The target was a DUF35 domain-containing protein from Candidatus Thorarchaeota, and the sequence used may be just one domain of it. Its binding site was a patch of strands and adjoining loops, mixing charged and hydrophobic side chains with accessible backbone. The binder was an antibody Fv. All structures and binding outcomes described here were computed, not measured at the bench.

Target sequence: MPGQTITSSKCNRCKRVIVPPRETCPYCGKSAGLMETLELPPRGVIQSHTTLRMPPEGFKAPLSMALVELEQGALILCLGSEQSSLPINIGDTVDIELDSQERFCFRVVS

Starting antibody: VH: QVQLVESGGGLVKPGGSLRLSCAASGFPFDVLAMTWIRQAPGQGLEWVSYINLDGSAAYYADSVKGRFTISRDNAKNSLFLQMNSLRVEDTAVYYCARLGFPGSQAVWGQGTTVTVSS VL: DIQMTQSPSSLSASVGDRVTITCRASQSIRDYLNWYQQKPGKAPKLLIYAASSLQSGVPSRFSGSGSGTDFTLTISSLQPEDFATYYCQQTFGRYPYTFGQGTRLEIK

Co-folded model of the target and the binder:
């Protein structure tokens, strides 16, 4: 079901938001304070993308991948949805779902 | 603490060039898209240009396409706008702004004034 | 491009009044709509994002509503510091992210 939130952690020191959630900030290390848990809407904007014409085993060619910025600046890597026929461009708004193997997938909205 | 500071505005003749700079501090600049927005005297806000987090993609308003170039130097936390072939209608206050999903500009600089006049 | 039309272009109101400003998109933008306040000589200030989410530090007398094509900014009880120009902005899909033409709110 689309619309499930994405659980993240926010560092109280550097304000970076991390997915998957962490107990310590990977940027601040030991000096980080508490990591605040945040639930982010499953939507974002494409910051970069690539297409693998020769993807690893278990994927159909071609395989689209995108780095997607979520609310509050969290970045996740998503696979392209097989159902989408829309062009993929940097700056496109996407919805995010999980596939049958619990991997993040994006679909360009229009 | 979170701050954007523009510089490089001034008076220039039509056909001239200016380079605007925007210095960022207090946030992780290298993971955020940036934008330039301008406002002509007595007028509304006009988006000018966008650059993604690593500078690999840039978009421009039709009114400036081919004349303006946005760039960034993430090592120096700096955003730039190179403005060539300036026209009187480019006269405006130019703001740099931080973008975040859902595309809002929560952090703006104070603006730098560009006046294009003979 | 998605065009944004604000209404009214200007209005006069008194302190304590309830004020509404509307914004219409030329196509559905779901909830990808922001509201900004701008005072003379200052940069715009974000008030509302995602149609109805109040930005941190913004007084609760400001609220946003709407989805699709029609959106409203409401100030429930106008204060002296609220006299300003207000802009909507759509951020749906890909650039350009377009602004409405602005609504100037003046003291009556």
């Amino acid at each position: 079901m689309p619309g499930q939130t994405i659980t993240s952690s926010k560092c109280n020191r550097c304000k970076r938001v991390i997915v998957p959630p962490r107990e310590t900030c990977p940027y601040c290390g030991k000096s980080a304070g508490l990591m605040e848990t945040l639930e982010l809407p499953p939507r974002g904007v494409i910051q970069s993308h690539t297409t693998l014409r020769m993807p690893p085993e278990g994927f159909k060619a071609p395989l689209s991948m995108a780095l997607v910025e979520l609310e509050q600046g969290a970045l996740i890597l998503c696979l392209g949805s097989e159902q989408s026929s829309l062009p993929i461009n940097i700056g496109d708004t996407v919805d995010i779902e999980l596939d049958s193997q619990e991997r993040f997938c994006f679909r360009v909205v229009s | 603490q979170v701050q954007l500071v523009e510089s490089g505005g001034g008076l220039v003749k039509p056909g001239g060039s200016l380079r605007l700079s925007c210095a960022a501090s207090g946030f992780p600049f290298d993971v955020l898209a940036m934008t330039w927005i301008r406002q002509a005297p007595g007028q509304g806000l006009e988006w000018v240009s966008y650059i993604n987090l690593d500078g690999s993609a840039a978009y421009y308003a039709d009114s400036v396409k081919g004349r303006f170039t946005i760039s960034r130097d993430n090592a120096k936390n700096s955003l730039f706008l190179q403005m060539n072939s300036l026209r009187v209608e480019d006269t405006a206050v130019y703001y740099c702004a931080r973008l975040g999903f859902p595309g809002s500009q929560a952090v703006w600089g104070q603006g730098t004034t560009v006046t294009v006049s003979s | 491009d998605i065009q944004m039309t604000q209404s009214p272009s200007s209005l006069s109101a008194s302190v304590g009044d309830r004020v509404t400003i509307t914004c219409r998109a030329s196509q559905s933008i779901r909830d990808y709509l922001n509201w900004y306040q701008q005072k003379p000589g200052k940069a715009p200030k974000l008030l509302i994002y995602a149609a109805s989410s109040l930005q941190s530090g913004v007084p609760s007398r400001f609220s946003g509503s709407g989805s699709g094509t029609d959106f409203t900014l409401t100030i429930s009880s106008l204060q002296p510091e609220d006299f300003a120009t207000y802009y909507c902005q759509q951020t749906f899909g890909r650039y350009p992210y377009t602004f409405g033409q602005g609504t100037r709110l003046e003291i009556k």

Heavy- and light-chain residues carry the prefixes H: and L:, and target residues have none. Numbering runs sequentially along each chain rather than following an antibody scheme.

In the starting model, the heavy chain lay against Arg16, Gln47, Leu75 and Ile90, with H:Phe101 reaching over to Arg43. The light chain covered Arg43, Thr93, Val109 and Ser110, and formed salt bridges to Arg43, Asp92 and Asp95.

The first mutant combined H:proline 28 to glutamine, L:alanine 50 to tryptophan and L:arginine 94 to tyrosine, and was predicted to bind far worse than the start. H:Pro28 in CDR-H1 had rested on Arg16, L:Ala50 in CDR-L2 had grazed Arg43, and L:Arg94 in CDR-L3 had paired with Asp92. The mutant could not be placed reliably on the target. Losing a charge pair or adding a bulky ring might have been responsible, but the swaps could not be judged separately.

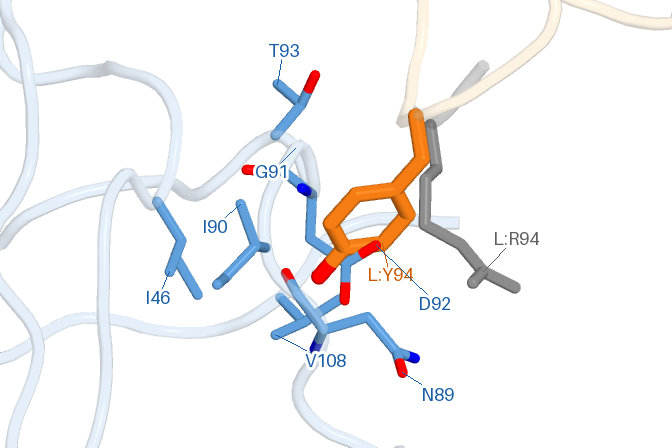
L:arginine 94 to tyrosine, laid onto the earlier pose near Asn89, Asp92 and Thr93, with the old side chain gray, the new one orange and target residues blue. Here and below, any dashes link polar atoms that lie close in one sampled model; the discussion ignores those that don't recur across predictions.

Changing H:aspartate 30 to isoleucine in CDR-H1 left predicted binding about the same. The aspartate had only brushed Arg16, and the isoleucine found no lasting partner. The pose shifted, bringing H:Leu32 against Gln47 and Glu69 while H:Pro28 left Arg16 and H:Leu53 left Leu75. Gains and losses apparently balanced, and the starting design was kept.

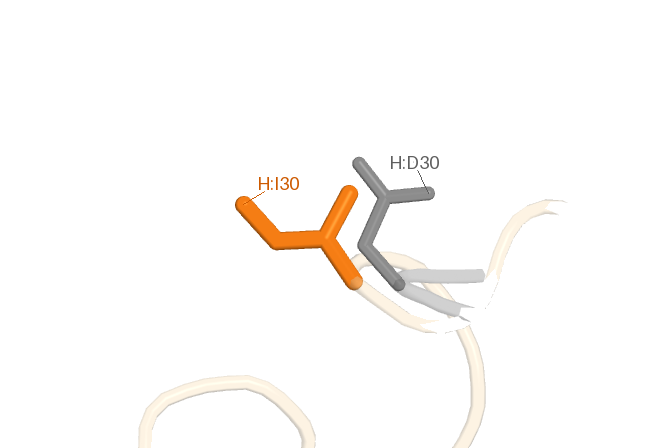
H:aspartate 30 to isoleucine, with the old binder laid onto the new pose and no target residue near enough to draw.

The swap of L:tyrosine 32 to arginine was strongly disfavored by the calculation. This CDR-L1 ring had lain against Arg43 and Thr93, and without it no convincing complex emerged. An aromatic face suits an arginine neighbor, so replacing it with another positive charge probably traded good packing for repulsion.

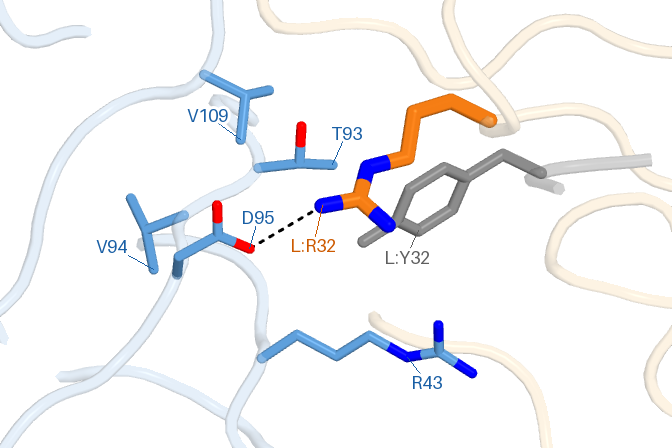
L:tyrosine 32 to arginine beside Arg43, Thr93 and Asp95.

With H:leucine 53 to isoleucine in CDR-H2, the antibody was expected to be a stronger binder. Like the leucine, the isoleucine sat against Gln47 and Leu75, but its backbone also hydrogen-bonded to Gln47, and H:Leu32 gained contact with Gln72. Branching closer to the main chain may have seated the loop better without sacrificing hydrophobic contact. This became the best design so far.

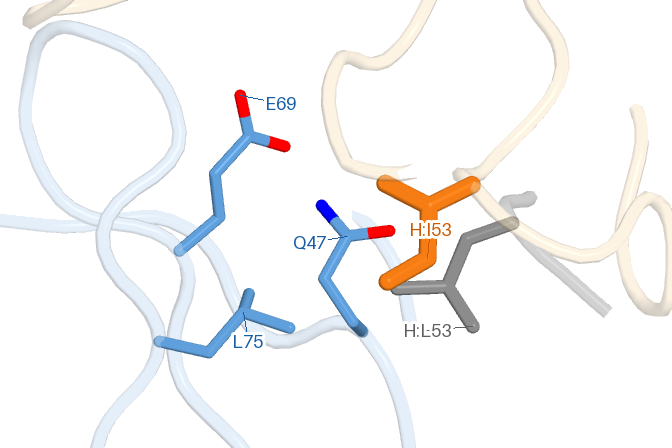
H:leucine 53 to isoleucine among Gln47, Glu69 and Leu75.

On that background, L:aspartate 31 to arginine was predicted to bind worse. The CDR-L1 aspartate had formed a salt bridge with Arg43, whereas the arginine made no persistent contact. Arg43 had lost its counter-charge, the likely cause, and the swap was dropped.

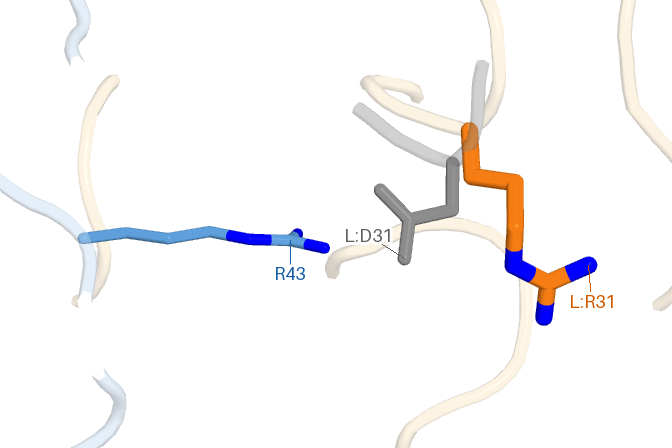
L:aspartate 31 to arginine near Arg43.

The calculation favored the next mutant, H:proline 102 to alanine in CDR-H3. The proline had held no stable contact, while the alanine settled against Arg43, perhaps because removing the ring let the loop adjust. Meanwhile L:Arg94 gave up its salt bridge to Asp92 and a hydrogen bond to the Pro87 backbone, so those were evidently dispensable here. The alanine was carried forward alongside H:Ile53.

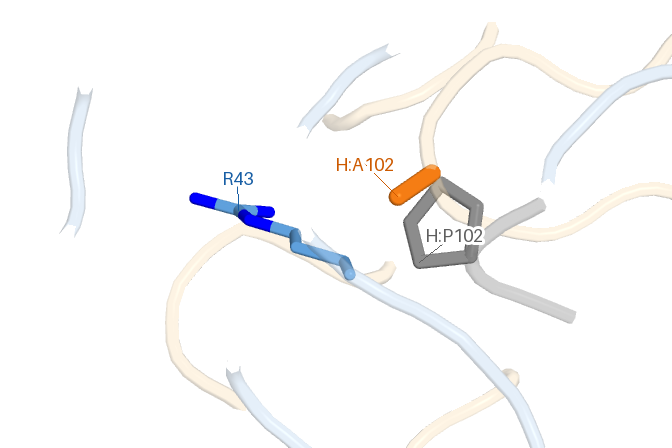
H:proline 102 to alanine next to Arg43.

H:alanine 33 to leucine in CDR-H1 was expected to give a much weaker binder than the best design so far. Both residues hydrogen-bonded to Glu69 through their backbone. Elsewhere, H:Leu32 gained packing on Glu69 and L:Tyr97 a bond to Thr93, while H:Tyr59 lost its bond to the Ile90 backbone. These exchanges hardly explained so large a drop, though the bigger side chain may have crowded the interface.

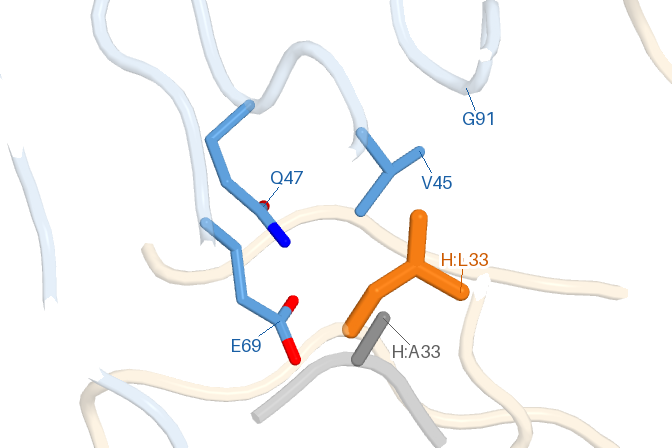
H:alanine 33 to leucine among Val45, Gln47, Glu69 and Gly91.

A mutant combining H:leucine 99 to serine, L:arginine 30 to valine and L:tyrosine 97 to arginine was predicted to bind better. In CDR-H3, the leucine had lacked a regular partner, but the serine hydroxyl bonded to Glu69. In CDR-L1, the valine stayed clear of the target, giving up the arginine's salt bridge with Asp95 but also removing a positive charge near Arg43. In CDR-L3, the tyrosine had only skimmed Val45, Gly91 and Thr93, whereas the arginine bonded to the Gly91 backbone. L:Asp31 also picked up the Met1 backbone, and L:Tyr95 packed against Gly91. No single swap could be credited, and all three entered the best design so far.

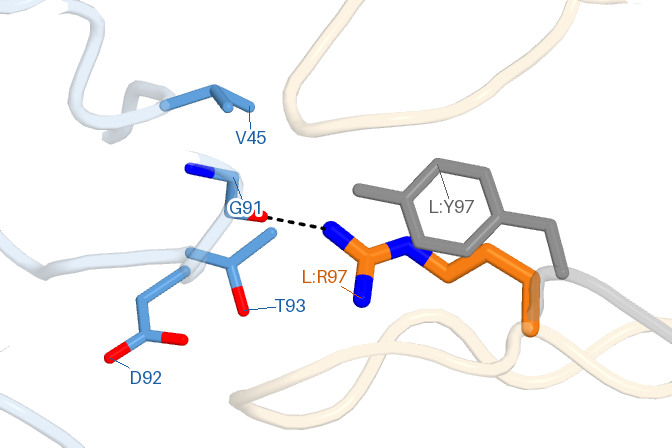
L:tyrosine 97 to arginine near Val45, Gly91, Asp92 and Thr93.

Replacing L:arginine 94 with isoleucine was heavily disfavored by the calculation. By now the arginine made only glancing contact with Pro87, Asn89 and Asp92, so no salt bridge was at stake. The isoleucine packed against Asn89, but L:Gly93 lost its main-chain pairing with Thr93, L:Tyr95 left Gly91, and L:Asp31 released Met1. I would infer that the swap disturbed how CDR-L3 lay along the target.

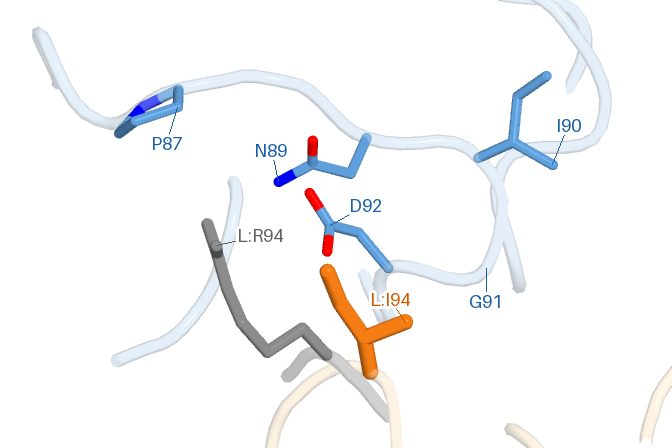
L:arginine 94 to isoleucine beside Pro87, Asn89 and Asp92.

L:tyrosine 32 to tryptophan made little difference to predicted binding and was not adopted. The tyrosine had hydrogen-bonded to Arg43 and Asp95 while packing against Arg43, Thr93 and Val109. Tryptophan lost the bonds but kept the packing and extended it to Val94. Taken with the arginine mutant, this suggested that an aromatic ring mattered more here than the hydroxyl.

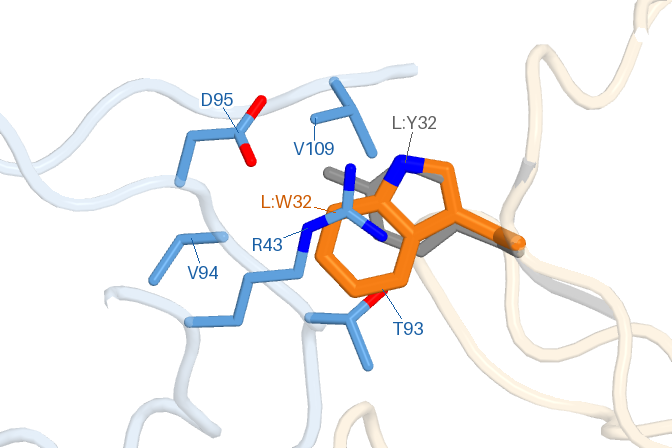
L:tyrosine 32 to tryptophan among Arg43, Thr93, Val94, Asp95 and Val109.

Together, H:valine 31 to isoleucine, L:threonine 91 to tyrosine and L:arginine 97 back to tyrosine were predicted to bind far worse. In CDR-H1, the isoleucine kept the valine's contact with Leu75 but not with Gly73. In CDR-L3, L:Tyr91 preserved the backbone bond to Thr93, and L:Tyr97 bonded to Thr93 as well as the Gly91 backbone. L:Arg94 even recovered its salt bridge with Asp92. However, H:Leu32 lost Gln72, H:Ser99 lost Glu69 and H:Ala102 lost Arg43. The combination may have unseated the heavy chain, though no one swap could be blamed.

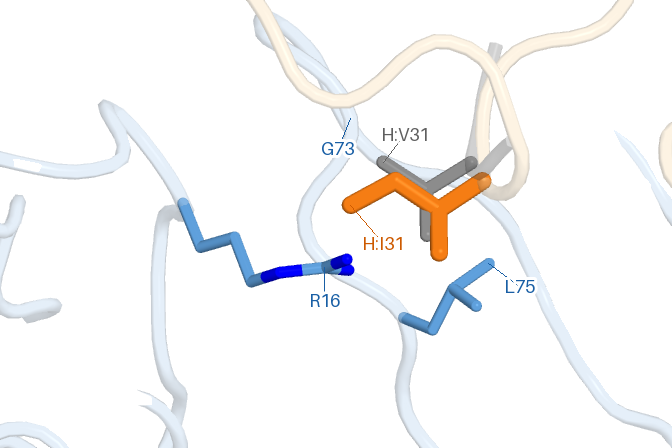
H:valine 31 to isoleucine near Arg16, Gly73 and Leu75.

The mutant with H:tyrosine 50 to leucine was expected to be a far weaker binder. This CDR-H2 tyrosine had hydrogen-bonded to Gln47 and leaned on Gly91, and the leucine version gave no trustworthy pose. Shorter and lacking a hydroxyl, leucine presumably could not span the same two surfaces.

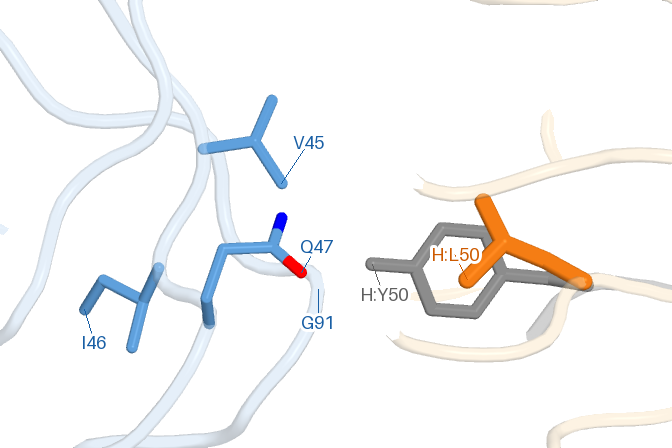
H:tyrosine 50 to leucine, laid onto the earlier pose near Val45, Gln47 and Gly91.

The calculation disfavored the combination of H:leucine 32 to isoleucine, L:tyrosine 49 to leucine and L:glycine 93 to glutamate. The CDR-H1 isoleucine retained the packing on Gln72 and Gly73, and the framework swap at L:49 cost only a faint touch on Met1. In CDR-L3, the glycine's backbone bonds to Thr93 disappeared, leaving the glutamate just brushing Ser110. L:Phe92 gained a backbone bond to Ser110, and L:Arg94 packed on Asn89 and Gly91. Losing glycine's close approach was the most plausible cause, but it was not tested alone.

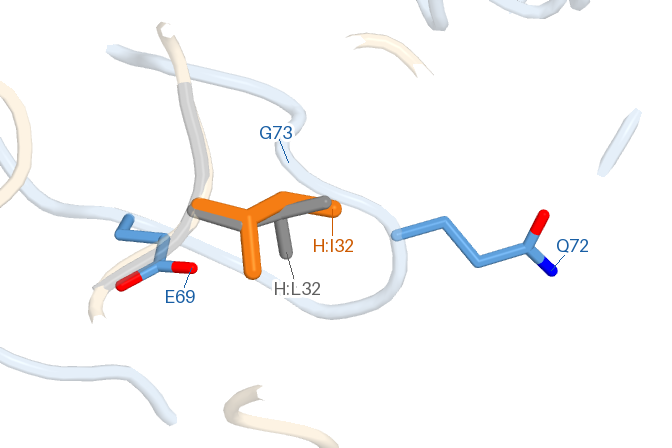
H:leucine 32 to isoleucine beside Glu69, Gln72 and Gly73.

With L:aspartate 31 to glycine, the antibody was predicted to bind far worse than the best design so far. The salt bridge to Arg43 and the bond to the Met1 backbone both vanished, and H:Ala102 slipped off Arg43 too. Since glycine brought no positive charge, this and the earlier arginine swap both pointed to the value of the carboxylate itself.

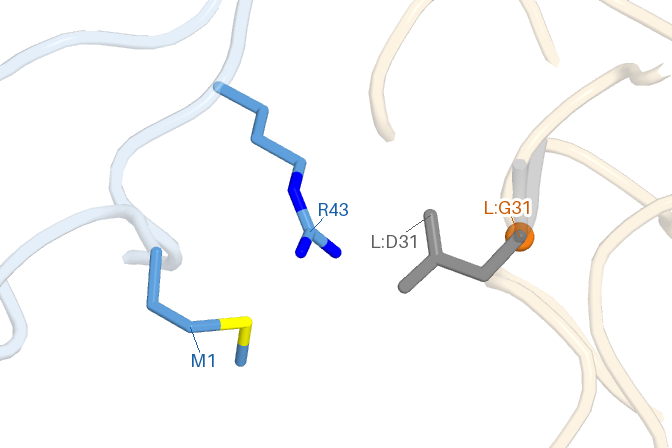
L:aspartate 31 to glycine near Met1 and Arg43.

H:asparagine 52 to arginine in CDR-H2 was expected to make a much weaker binder. The asparagine had bonded to the Gln47 backbone while nestling against Ile90, and the mutant could not be positioned with any certainty. A long, charged side chain probably did not fit where a compact amide had.

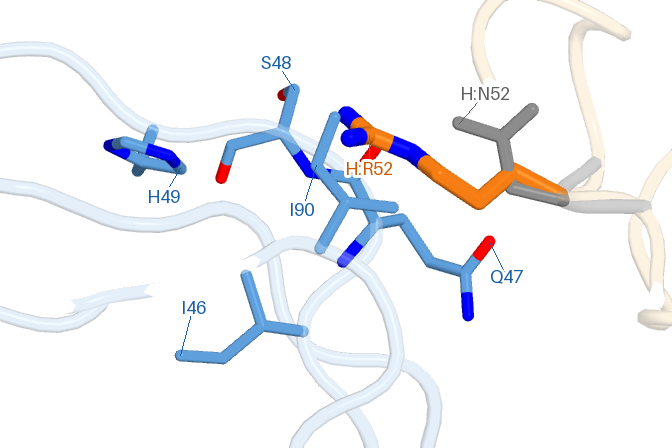
H:asparagine 52 to arginine, laid onto the earlier pose near Gln47, His49 and Ile90.

The best design overall therefore carried H:Ile53, H:Ser99, H:Ala102, L:Val30 and L:Arg97. It was predicted to bind far better than the start, with a confidently modelled interface.

Final antibody: VH: QVQLVESGGGLVKPGGSLRLSCAASGFPFDVLAMTWIRQAPGQGLEWVSYINIDGSAAYYADSVKGRFTISRDNAKNSLFLQMNSLRVEDTAVYYCARSGFAGSQAVWGQGTTVTVSS VL: DIQMTQSPSSLSASVGDRVTITCRASQSIVDYLNWYQQKPGKAPKLLIYAASSLQSGVPSRFSGSGSGTDFTLTISSLQPEDFATYYCQQTFGRYPRTFGQGTRLEIK

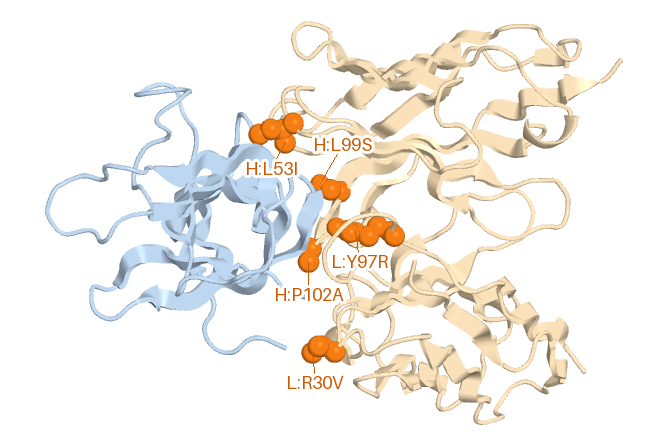
The final complex, with the target pale blue, the antibody pale orange and side chains that differ from the start as orange spheres.

For this target, the predictions favored surrounding Arg43 with an acid at L:31, an aromatic ring at L:32 and alanine rather than proline at H:102. Around Gln47, Leu75, Ile90 and Gly91, they favored tyrosine at H:50, a compact amide at H:52 and isoleucine at H:53. Near Glu69, H:33 did better small. Serine at H:99, valine at L:30 and arginine at L:97 were supported only as a group. Along Gly91 to Thr93, the favored designs kept CDR-L3 bonded to the target backbone, with glycine at L:93 and arginine at L:94. The calculations argued against positive charges at L:31 or L:32, extra bulk at H:33 or H:52, and new side-chain contacts bought at the expense of that backbone pairing.